Researcher: The target is the tellurite resistance protein TerB from Geobacteraceae, possibly just one domain of it: MSQDAVERFLGRIATDEKFRGQAKLSVSMACVNEGLVVSEEEMSALKRIDFILFELISHTIDDSIKRC

The starting antibody Fv, numbered sequentially along each chain, is: VH: QVQLVQSGAEVKKPGASVKVSCKASGYTFTSSLIHWVRQAPGQGLEWMGTIDPKNGLTNYAQKFQGRVSMTRDTSTSTVYMELSSLRYEDTAVYYCAREIYDSPSGLFLGSYGYFDYWGQGTLVTVSS VL: QSVLTQPASVSGSPGQSITISCTGTSSDVEDLDFLSWYQQHPGKAPKLMIYEVSKRASGVSSRFSGSKSGNTASLTISGLQAEDEADYYCFSKANSSNNVFGGGTKLTVL

Computed backbone of the complex, before any changes:
Amino acid sequence: MSQDAVERFLGRIATDEKFRGQAKLSVSMACVNEGLVVSEEEMSALKRIDFILFELISHTIDDSIKRC
Amino acid sequence: QVQLVQSGAEVKKPGASVKVSCKASGYTFTSSLIHWVRQAPGQGLEWMGTIDPKNGLTNYAQKFQGRVSMTRDTSTSTVYMELSSLRYEDTAVYYCAREIYDSPSGLFLGSYGYFDYWGQGTLVTVSS
Amino acid sequence: QSVLTQPASVSGSPGQSITISCTGTSSDVEDLDFLSWYQQHPGKAPKLMIYEVSKRASGVSSRFSGSKSGNTASLTISGLQAEDEADYYCFSKANSSNNVFGGGTKLTVL
Repeated sequence: MSQDAVERFLGRIATDEKFRGQAKLSVSMACVNEGLVVSEEEMSALKRIDFILFELISHTIDDSIKRC
Repeated sequence: QVQLVQSGAEVKKPGASVKVSCKASGYTFTSSLIHWVRQAPGQGLEWMGTIDPKNGLTNYAQKFQGRVSMTRDTSTSTVYMELSSLRYEDTAVYYCAREIYDSPSGLFLGSYGYFDYWGQGTLVTVSS
Repeated sequence: QSVLTQPASVSGSPGQSITISCTGTSSDVEDLDFLSWYQQHPGKAPKLMIYEVSKRASGVSSRFSGSKSGNTASLTISGLQAEDEADYYCFSKANSSNNVFGGGTKLTVL
């Protein structure tokens, strides 16, 4: 199953501002660009993610463990 | 009070480019995605792409990839759509539209793909 | 053409109810939870009528309602009036990068 890909996606939207911006515009293209393969059901669920909330969460994470 | 005002009609020859502007007012320009939608005479609506005015990132429909460029100028609250290598079938009315970003959890506005305000449309005619 | 399929035309008489369907024909758009409906009169920009399947936009008459069942969303107009004669489009974000409008439905009021 693609649970590993979902977990990597979630980790990246919390820690990578550029990836989060791309995913906000298109989850599908963000996944393709990073080689993340998810099922159609997982894709639908990822589209429901509150990207504004993840941006807020990212501000609580120490900069040393975030991508630029 | 929200307004999207587009530039005027254009007549272009095949092979040329056109750049249509959309000036936003009445809201915080960087708070909402802006989409471009076109409509050929007698045809339906066709989604072209999206720009996030906050960061300038874009997402283009596959059909237009390589021919379309969307940019913004935050100092004038204006987005631009440029379509290159024009063909006769690019004759259409081009609309900009604001998408409200509405949060699924109800805590914050999120992206749900509905367009509450539209520009008046810009007719682009491609003829020789 | 579109992965959101609408009938090309529907008609009704004043006072009747009519329904316009919008069906996802691809797994890319089978989840219609965020579907919206737009009304367009000739020569005018589209106007948002319904969002999130069933919520009416501000200022839209309660004669307009939306629903879904499975992969089909429906716009219902009750008490049909002459000014309802227009083109109607559904729209959805797809799972892919392609956001999509339905092909449009011309409503004629007889």

What does the site look like?

Modeller: It is mostly helical, with nonpolar L25, M29 and I52 among charged residues such as K24, K47, R48 and E55. Every structure and binding effect here is a computed prediction, not a measurement. I mark antibody residues heavy or light; the rest are the target's.

Heavy L33 and N59 rest on L25, heavy L57 on G21, and heavy Y101 and F108 on I52. Heavy D52 and K54 form salt bridges with K24 and E55. Light D33 pairs with R48, which light F34 also touches, and light S97 meets M29.

Researcher: With that as the baseline, is heavy D52N plus heavy F108P stronger, weaker or unchanged?

Modeller: Weaker, in the prediction. The mutant has no reliable pose, so I can only reason from the old contacts. Asparagine lacks the charge that pairs with K24, and proline in CDR-H3 removes the aromatic ring from I52 while restricting the backbone. Either could matter.

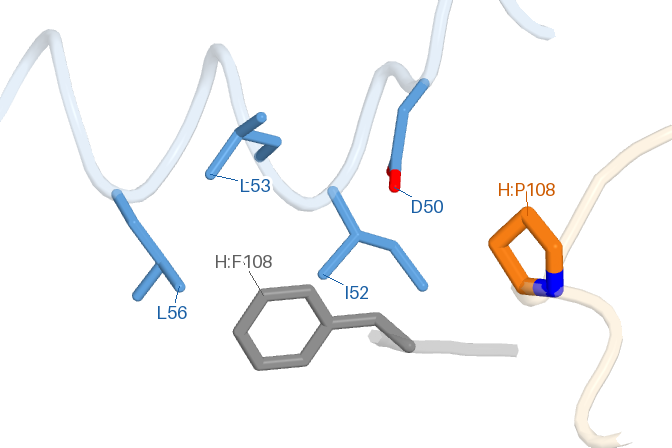
Heavy F108P on the baseline pose near target D50 and I52, with the old side chain gray, the new one orange and target residues blue. The close-ups each come from a single predicted structure, whose polar contacts are dashed; the text goes by what most predictions agree on, which may be fewer bonds.

Researcher: Is heavy F108D with light F34G better, worse or a tie?

Modeller: Predicted worse, with no dependable placement. Aspartate puts a charge where a ring covers I52, and glycine in CDR-L1 leaves nothing to lean on R48. Lost packing is a plausible cause.

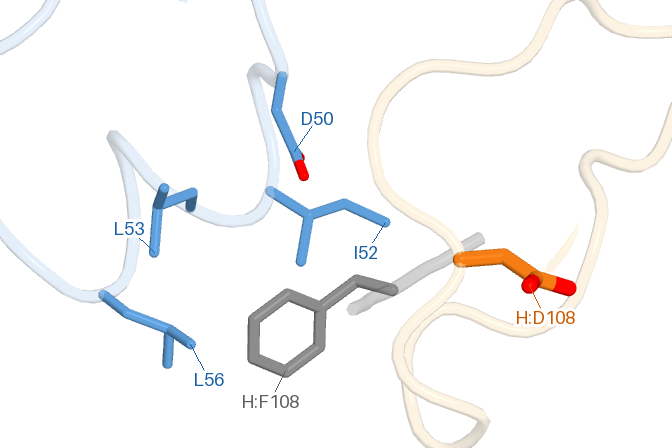
Heavy F108D on the baseline pose near target D50, I52 and L53.

Researcher: Would heavy T50L with light S27Q bind less well than the baseline?

Modeller: No, about as well in the model. In CDR-H2, leucine settles against L25, which threonine only grazes. Light position 27 stays clear of the target. Heavy Y112 reaches K47, and R48 swaps its salt bridge from light D33 to light E52. With no net gain, neither change is kept.

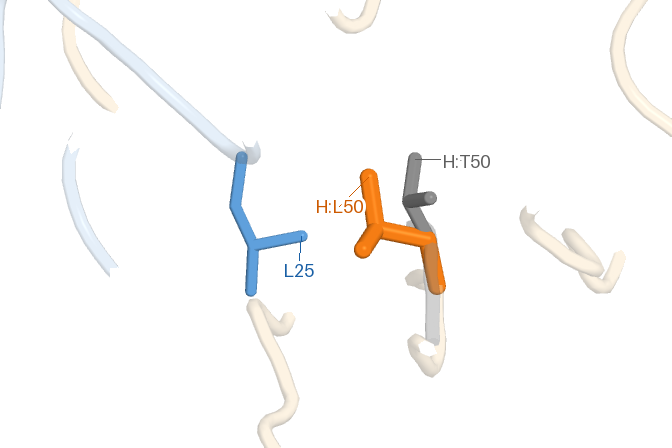
Heavy T50L beside target L25.

Researcher: Where do heavy D52L and Y101L with light S27D and D33G fall?

Modeller: Among the weaker predicted binders. The pose is uncertain, but the acids that pair with K24 and R48 are gone, as is a ring on I52. Light position 27 has no contact to lose. I cannot divide the blame.

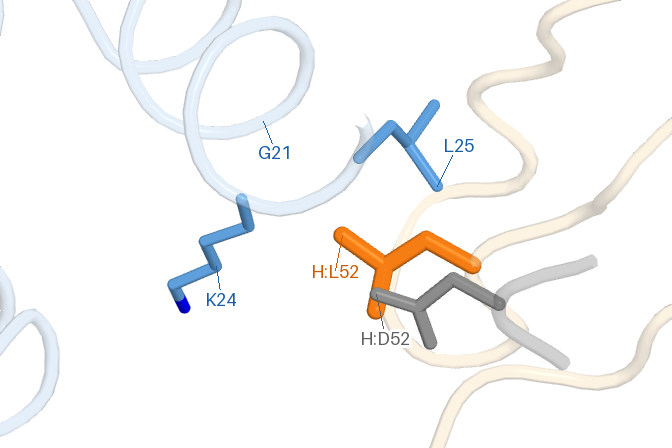
Heavy D52L near target G21, K24 and L25.

Researcher: How would you tag heavy L33F, L57I and S111G with light S97Y?

Modeller: Worse, as computed, and without a trustworthy pose. Larger rings replace the side chains on L25 and M29 and may crowd them. Isoleucine alters the shape against G21, and glycine may loosen CDR-H3 beside K24.

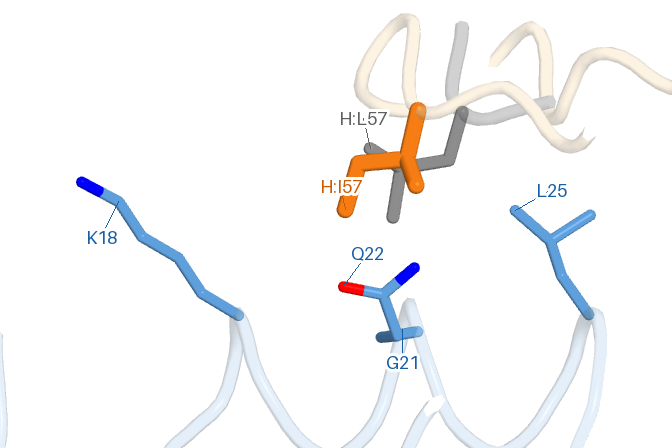
Heavy L57I near target K18, G21, Q22 and L25.

Researcher: Does heavy N59I with heavy F108V lose ground?

Modeller: No, predicted binding is about level. Isoleucine keeps L25 and adds M29, both suitable nonpolar partners. Valine lies against D50 instead of I52, and light E30 gains a hydrogen bond to S28. Gains and losses may cancel, and the baseline stands.

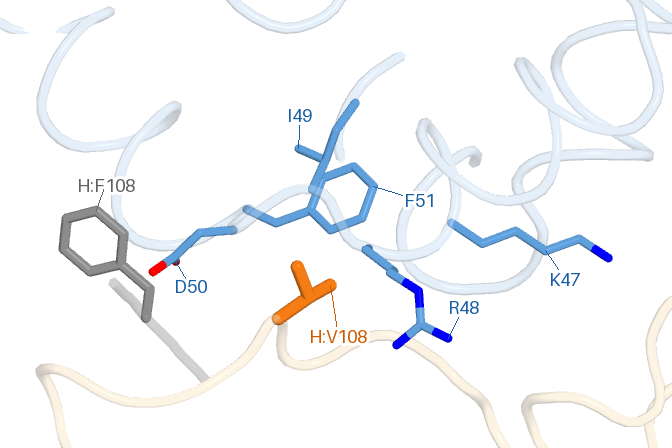
Heavy F108V near target I49, D50 and F51, with the baseline laid onto the new pose.

Researcher: Stronger, weaker or unchanged for heavy L33Q and T50S?

Modeller: The prediction is weaker, with the placement unresolved. Both positions face L25. Glutamine in CDR-H1 is polar and serine drops a methyl group, so the leucine probably loses nonpolar cover.

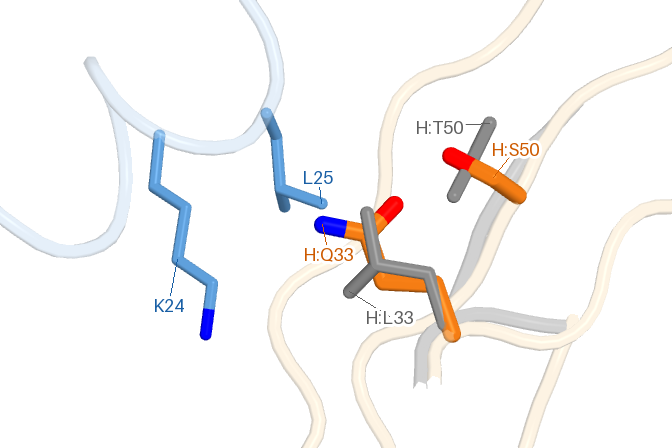
Heavy L33Q and T50S on the baseline pose near target K24 and L25.

Researcher: Better, worse or tie for heavy P104S with light D31Q?

Modeller: A predicted tie. Heavy position 104 holds no lasting contact either way, and glutamine gives up only the aspartate's faint touch on S44 and R48. Both seem peripheral, and neither change is kept.

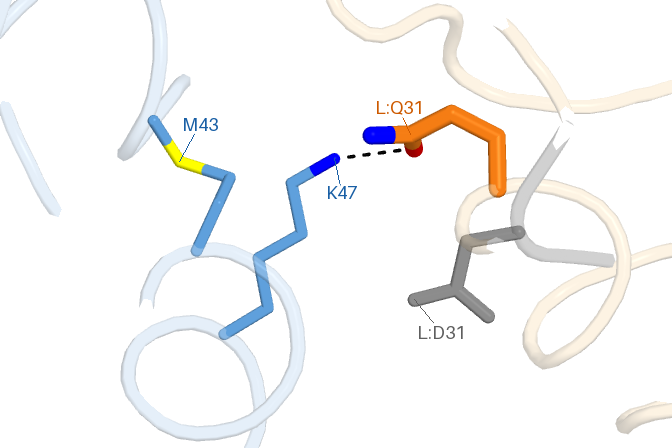
Light D31Q near target M43 and K47, with the baseline laid onto the new pose.

Researcher: Would heavy Y101L with light D33R, F34L and N95L bind less well?

Modeller: Yes, less well by prediction, and no clear pose emerges. Arginine replaces the acid paired with R48, inviting repulsion. The rings on I52 and R48 become leucines, while light N95 only brushes S28 to begin with.

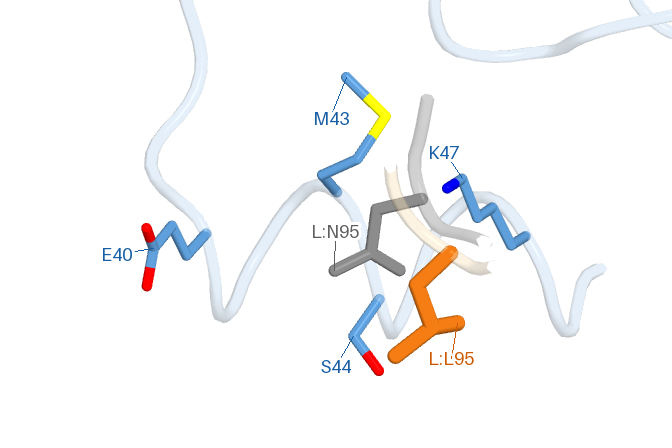
Light N95L near target E40, M43, S44 and K47.

Researcher: Which bin takes heavy L107Y with light K93E?

Modeller: Stronger, by a large predicted margin. In CDR-L3, light K93 sits marginally against K47, positive beside positive. Glutamate forms a salt bridge there and hydrogen bonds to S28. Heavy Y112 also meets K47, light D33 bonds to S44, and light E52 takes over R48 from it. Heavy position 107 has no steady contact before or after, so the charge reversal is the likelier cause, though it is not isolated. Both changes enter the baseline.

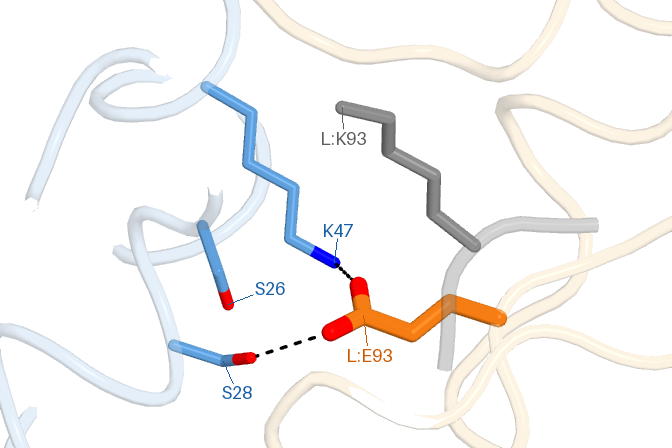
Light K93E with target S26, S28 and K47, the previous baseline laid onto the new pose.

Researcher: What tag goes on heavy L33F, D52T, K54R and L57R?

Modeller: Far worse in the model, with no credible pose. Threonine removes the acid facing K24, and arginine replaces the leucine on G21, making CDR-H2 more positive beside a lysine. Phenylalanine may also crowd L25. Arginine at heavy 54 could in principle still pair with E55.

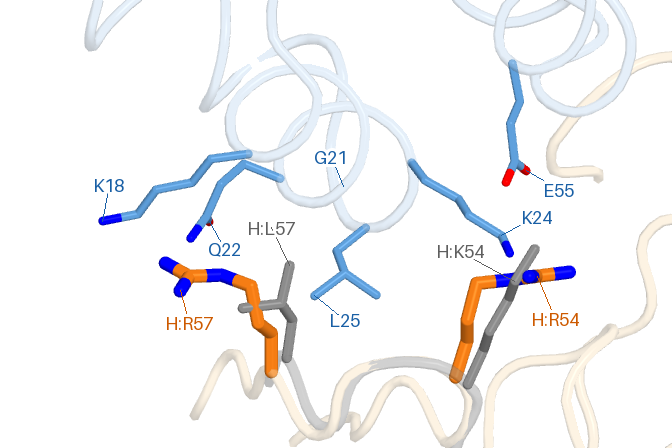
Heavy L57R and K54R on the baseline pose near target G21, K24 and E55.

Researcher: Does heavy K54R with light D31S bind less well?

Modeller: No, it is predicted to bind better. Arginine keeps the E55 salt bridge, despite coming close to the like charge of K24. Serine rests on E40, an acid the aspartate may have avoided, and heavy Y107 now touches D50. Both changes carry forward, and the previous loss evidently is not down to heavy K54R by itself.

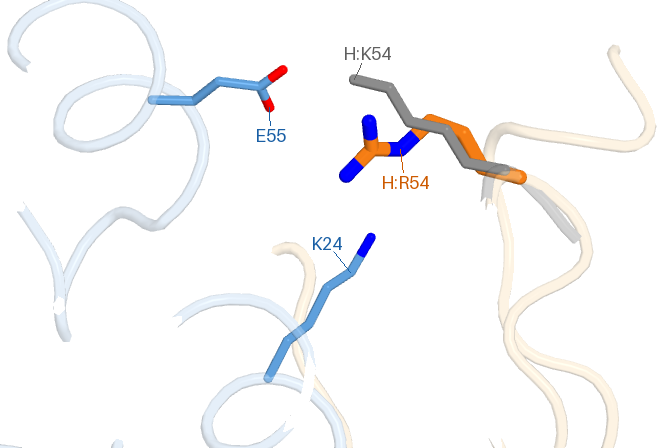
Heavy K54R with target K24 and E55.

Researcher: How do you sort heavy L33V, Y107W, S111R and Y112R?

Modeller: As a weaker binder, computationally. Valine still meets L25. Arginine at heavy 111 touches K24 and L25 and bonds to their backbone, replacing serine's backbone-to-backbone bond with K24. Tryptophan leaves D50 and just skims L53, and arginine at heavy 112 loses tyrosine's bond to the K47 backbone. Light S31 also leaves E40. Extra positive charge probably suits this basic patch poorly.

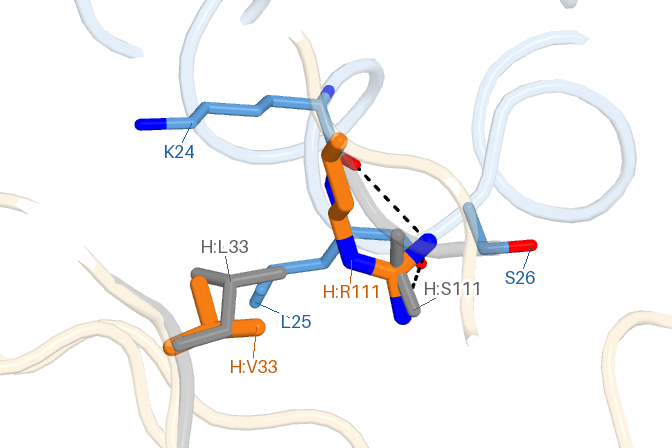
Heavy S111R and L33V near target K24, L25 and S26, with the baseline laid onto the new pose.

Researcher: Better, worse or tie for heavy I100F, S105N and G110A with light E30G?

Modeller: Predicted better. In CDR-H3, asparagine gains a hydrogen bond to D50, and alanine lies against K47 where glycine only grazes K24. Heavy F100 stays off the target. Heavy Y107 moves from D50 to K24, packing and making a backbone hydrogen bond, while heavy F108 bonds backbone to backbone with F51. Heavy R54 no longer crowds K24. A better seated loop seems to outweigh losing light E30's salt bridge to K47 and light S31's contact with E40. All four changes join the baseline.

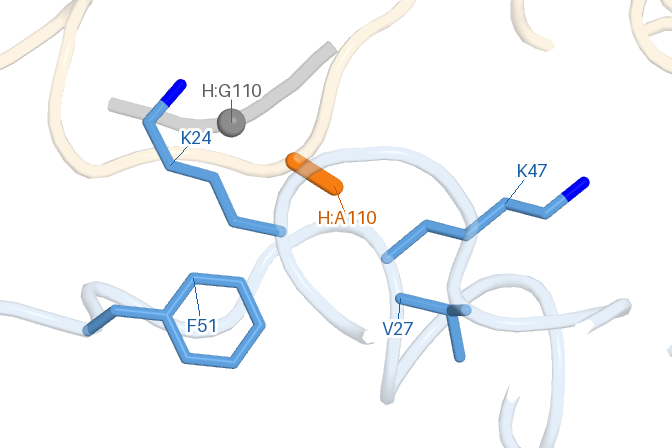
Heavy G110A among target K24, V27, K47 and F51.

Researcher: Would heavy L33F, Y107L and S111F with light S26V bind less well?

Modeller: Yes, far less well in the prediction. Both new rings touch K24, and heavy F33 keeps L25, but heavy 111 loses its backbone bond and leucine at heavy 107 lets go of K24. Heavy N105 loses D50, and heavy F108 loses F51 and I52. Valine drops only a faint touch on E40. Despite some new packing elsewhere, the bulk appears to unseat CDR-H3.

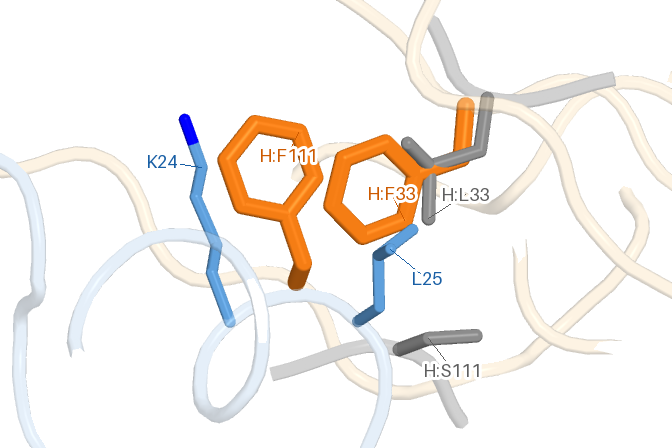
Heavy L33F and S111F beside target K24 and L25.

Researcher: Stronger, weaker or unchanged for heavy R54V and A110I?

Modeller: Much weaker, as modelled. Valine cannot make the E55 salt bridge, and isoleucine only skims K47 and R48 where alanine sits snugly on K47. Heavy F108 gains D50, but heavy N105 loses it and heavy Y107 leaves K24. The missing charge, the added bulk or both could be responsible.

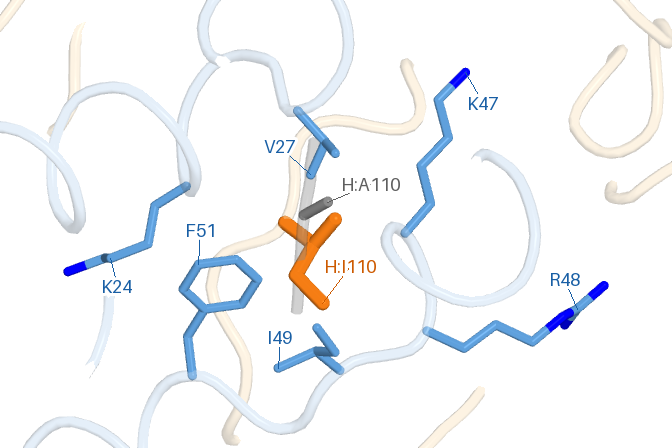
Heavy A110I among target K24, K47, R48 and F51.

Researcher: And your tag for light D33K with light N95S?

Modeller: Far worse, by prediction. Lysine touches S44 without the aspartate's hydrogen bond and brings positive charge near R48. Serine loses slight contacts with S28 and V32. CDR-H3 also gives up contacts with D50, K24 and F51, which these local changes do not directly explain.

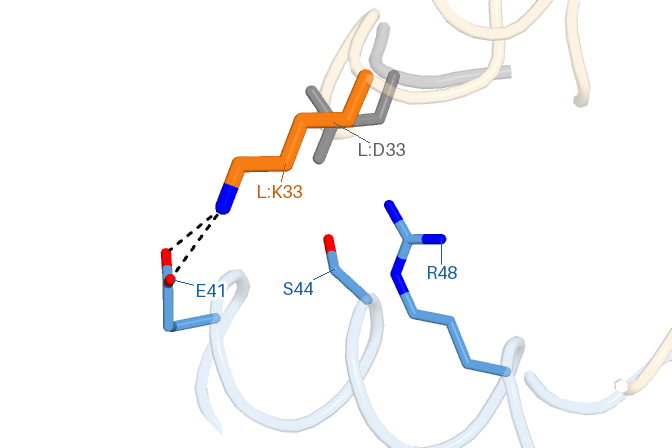
Light D33K near target E41, S44 and R48.

Researcher: Which design comes out best overall?

Modeller: The one with heavy K54R, I100F, S105N, L107Y and G110A and light E30G, D31S and K93E. It is predicted to bind far better than the start, with a confidently modelled interface: VH: QVQLVQSGAEVKKPGASVKVSCKASGYTFTSSLIHWVRQAPGQGLEWMGTIDPRNGLTNYAQKFQGRVSMTRDTSTSTVYMELSSLRYEDTAVYYCAREFYDSPNGYFLASYGYFDYWGQGTLVTVSS VL: QSVLTQPASVSGSPGQSITISCTGTSSDVGSLDFLSWYQQHPGKAPKLMIYEVSKRASGVSSRFSGSKSGNTASLTISGLQAEDEADYYCFSEANSSNNVFGGGTKLTVL

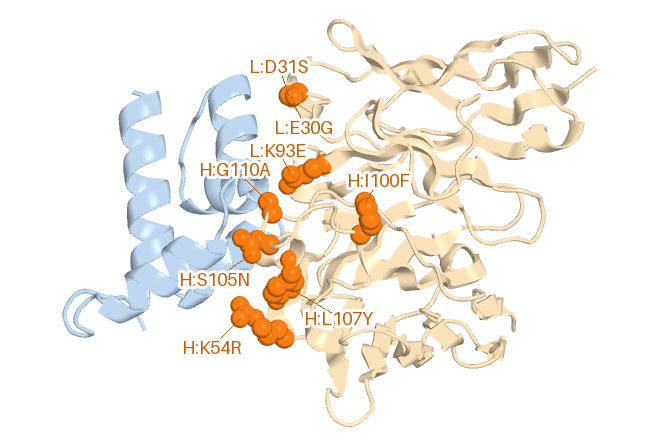
The final complex, with the target pale blue, the binder pale orange and side chains that differ from the start as orange spheres.

Researcher: What does this target want from a binder?

Modeller: The predictions favor complementary charges: glutamates at light 93 and 52 for K47 and R48, aspartate at light 33 for S44, and arginine at heavy 54 for E55. They favor heavy L33 on L25, heavy L57 on G21 and light F34 against S44, K47 and R48. In CDR-H3, they favor asparagine at 105 for D50, aromatics at 107, 108 and 112 for K24, I52 and K47, and small residues at 110 and 111, which seem to let the backbone approach closely.

They disfavor added positive charge near K47 and R48, bulk at heavy 110 and 111, and replacing heavy L33 or D52. Every mutant combines changes, so each of these preferences is an inference.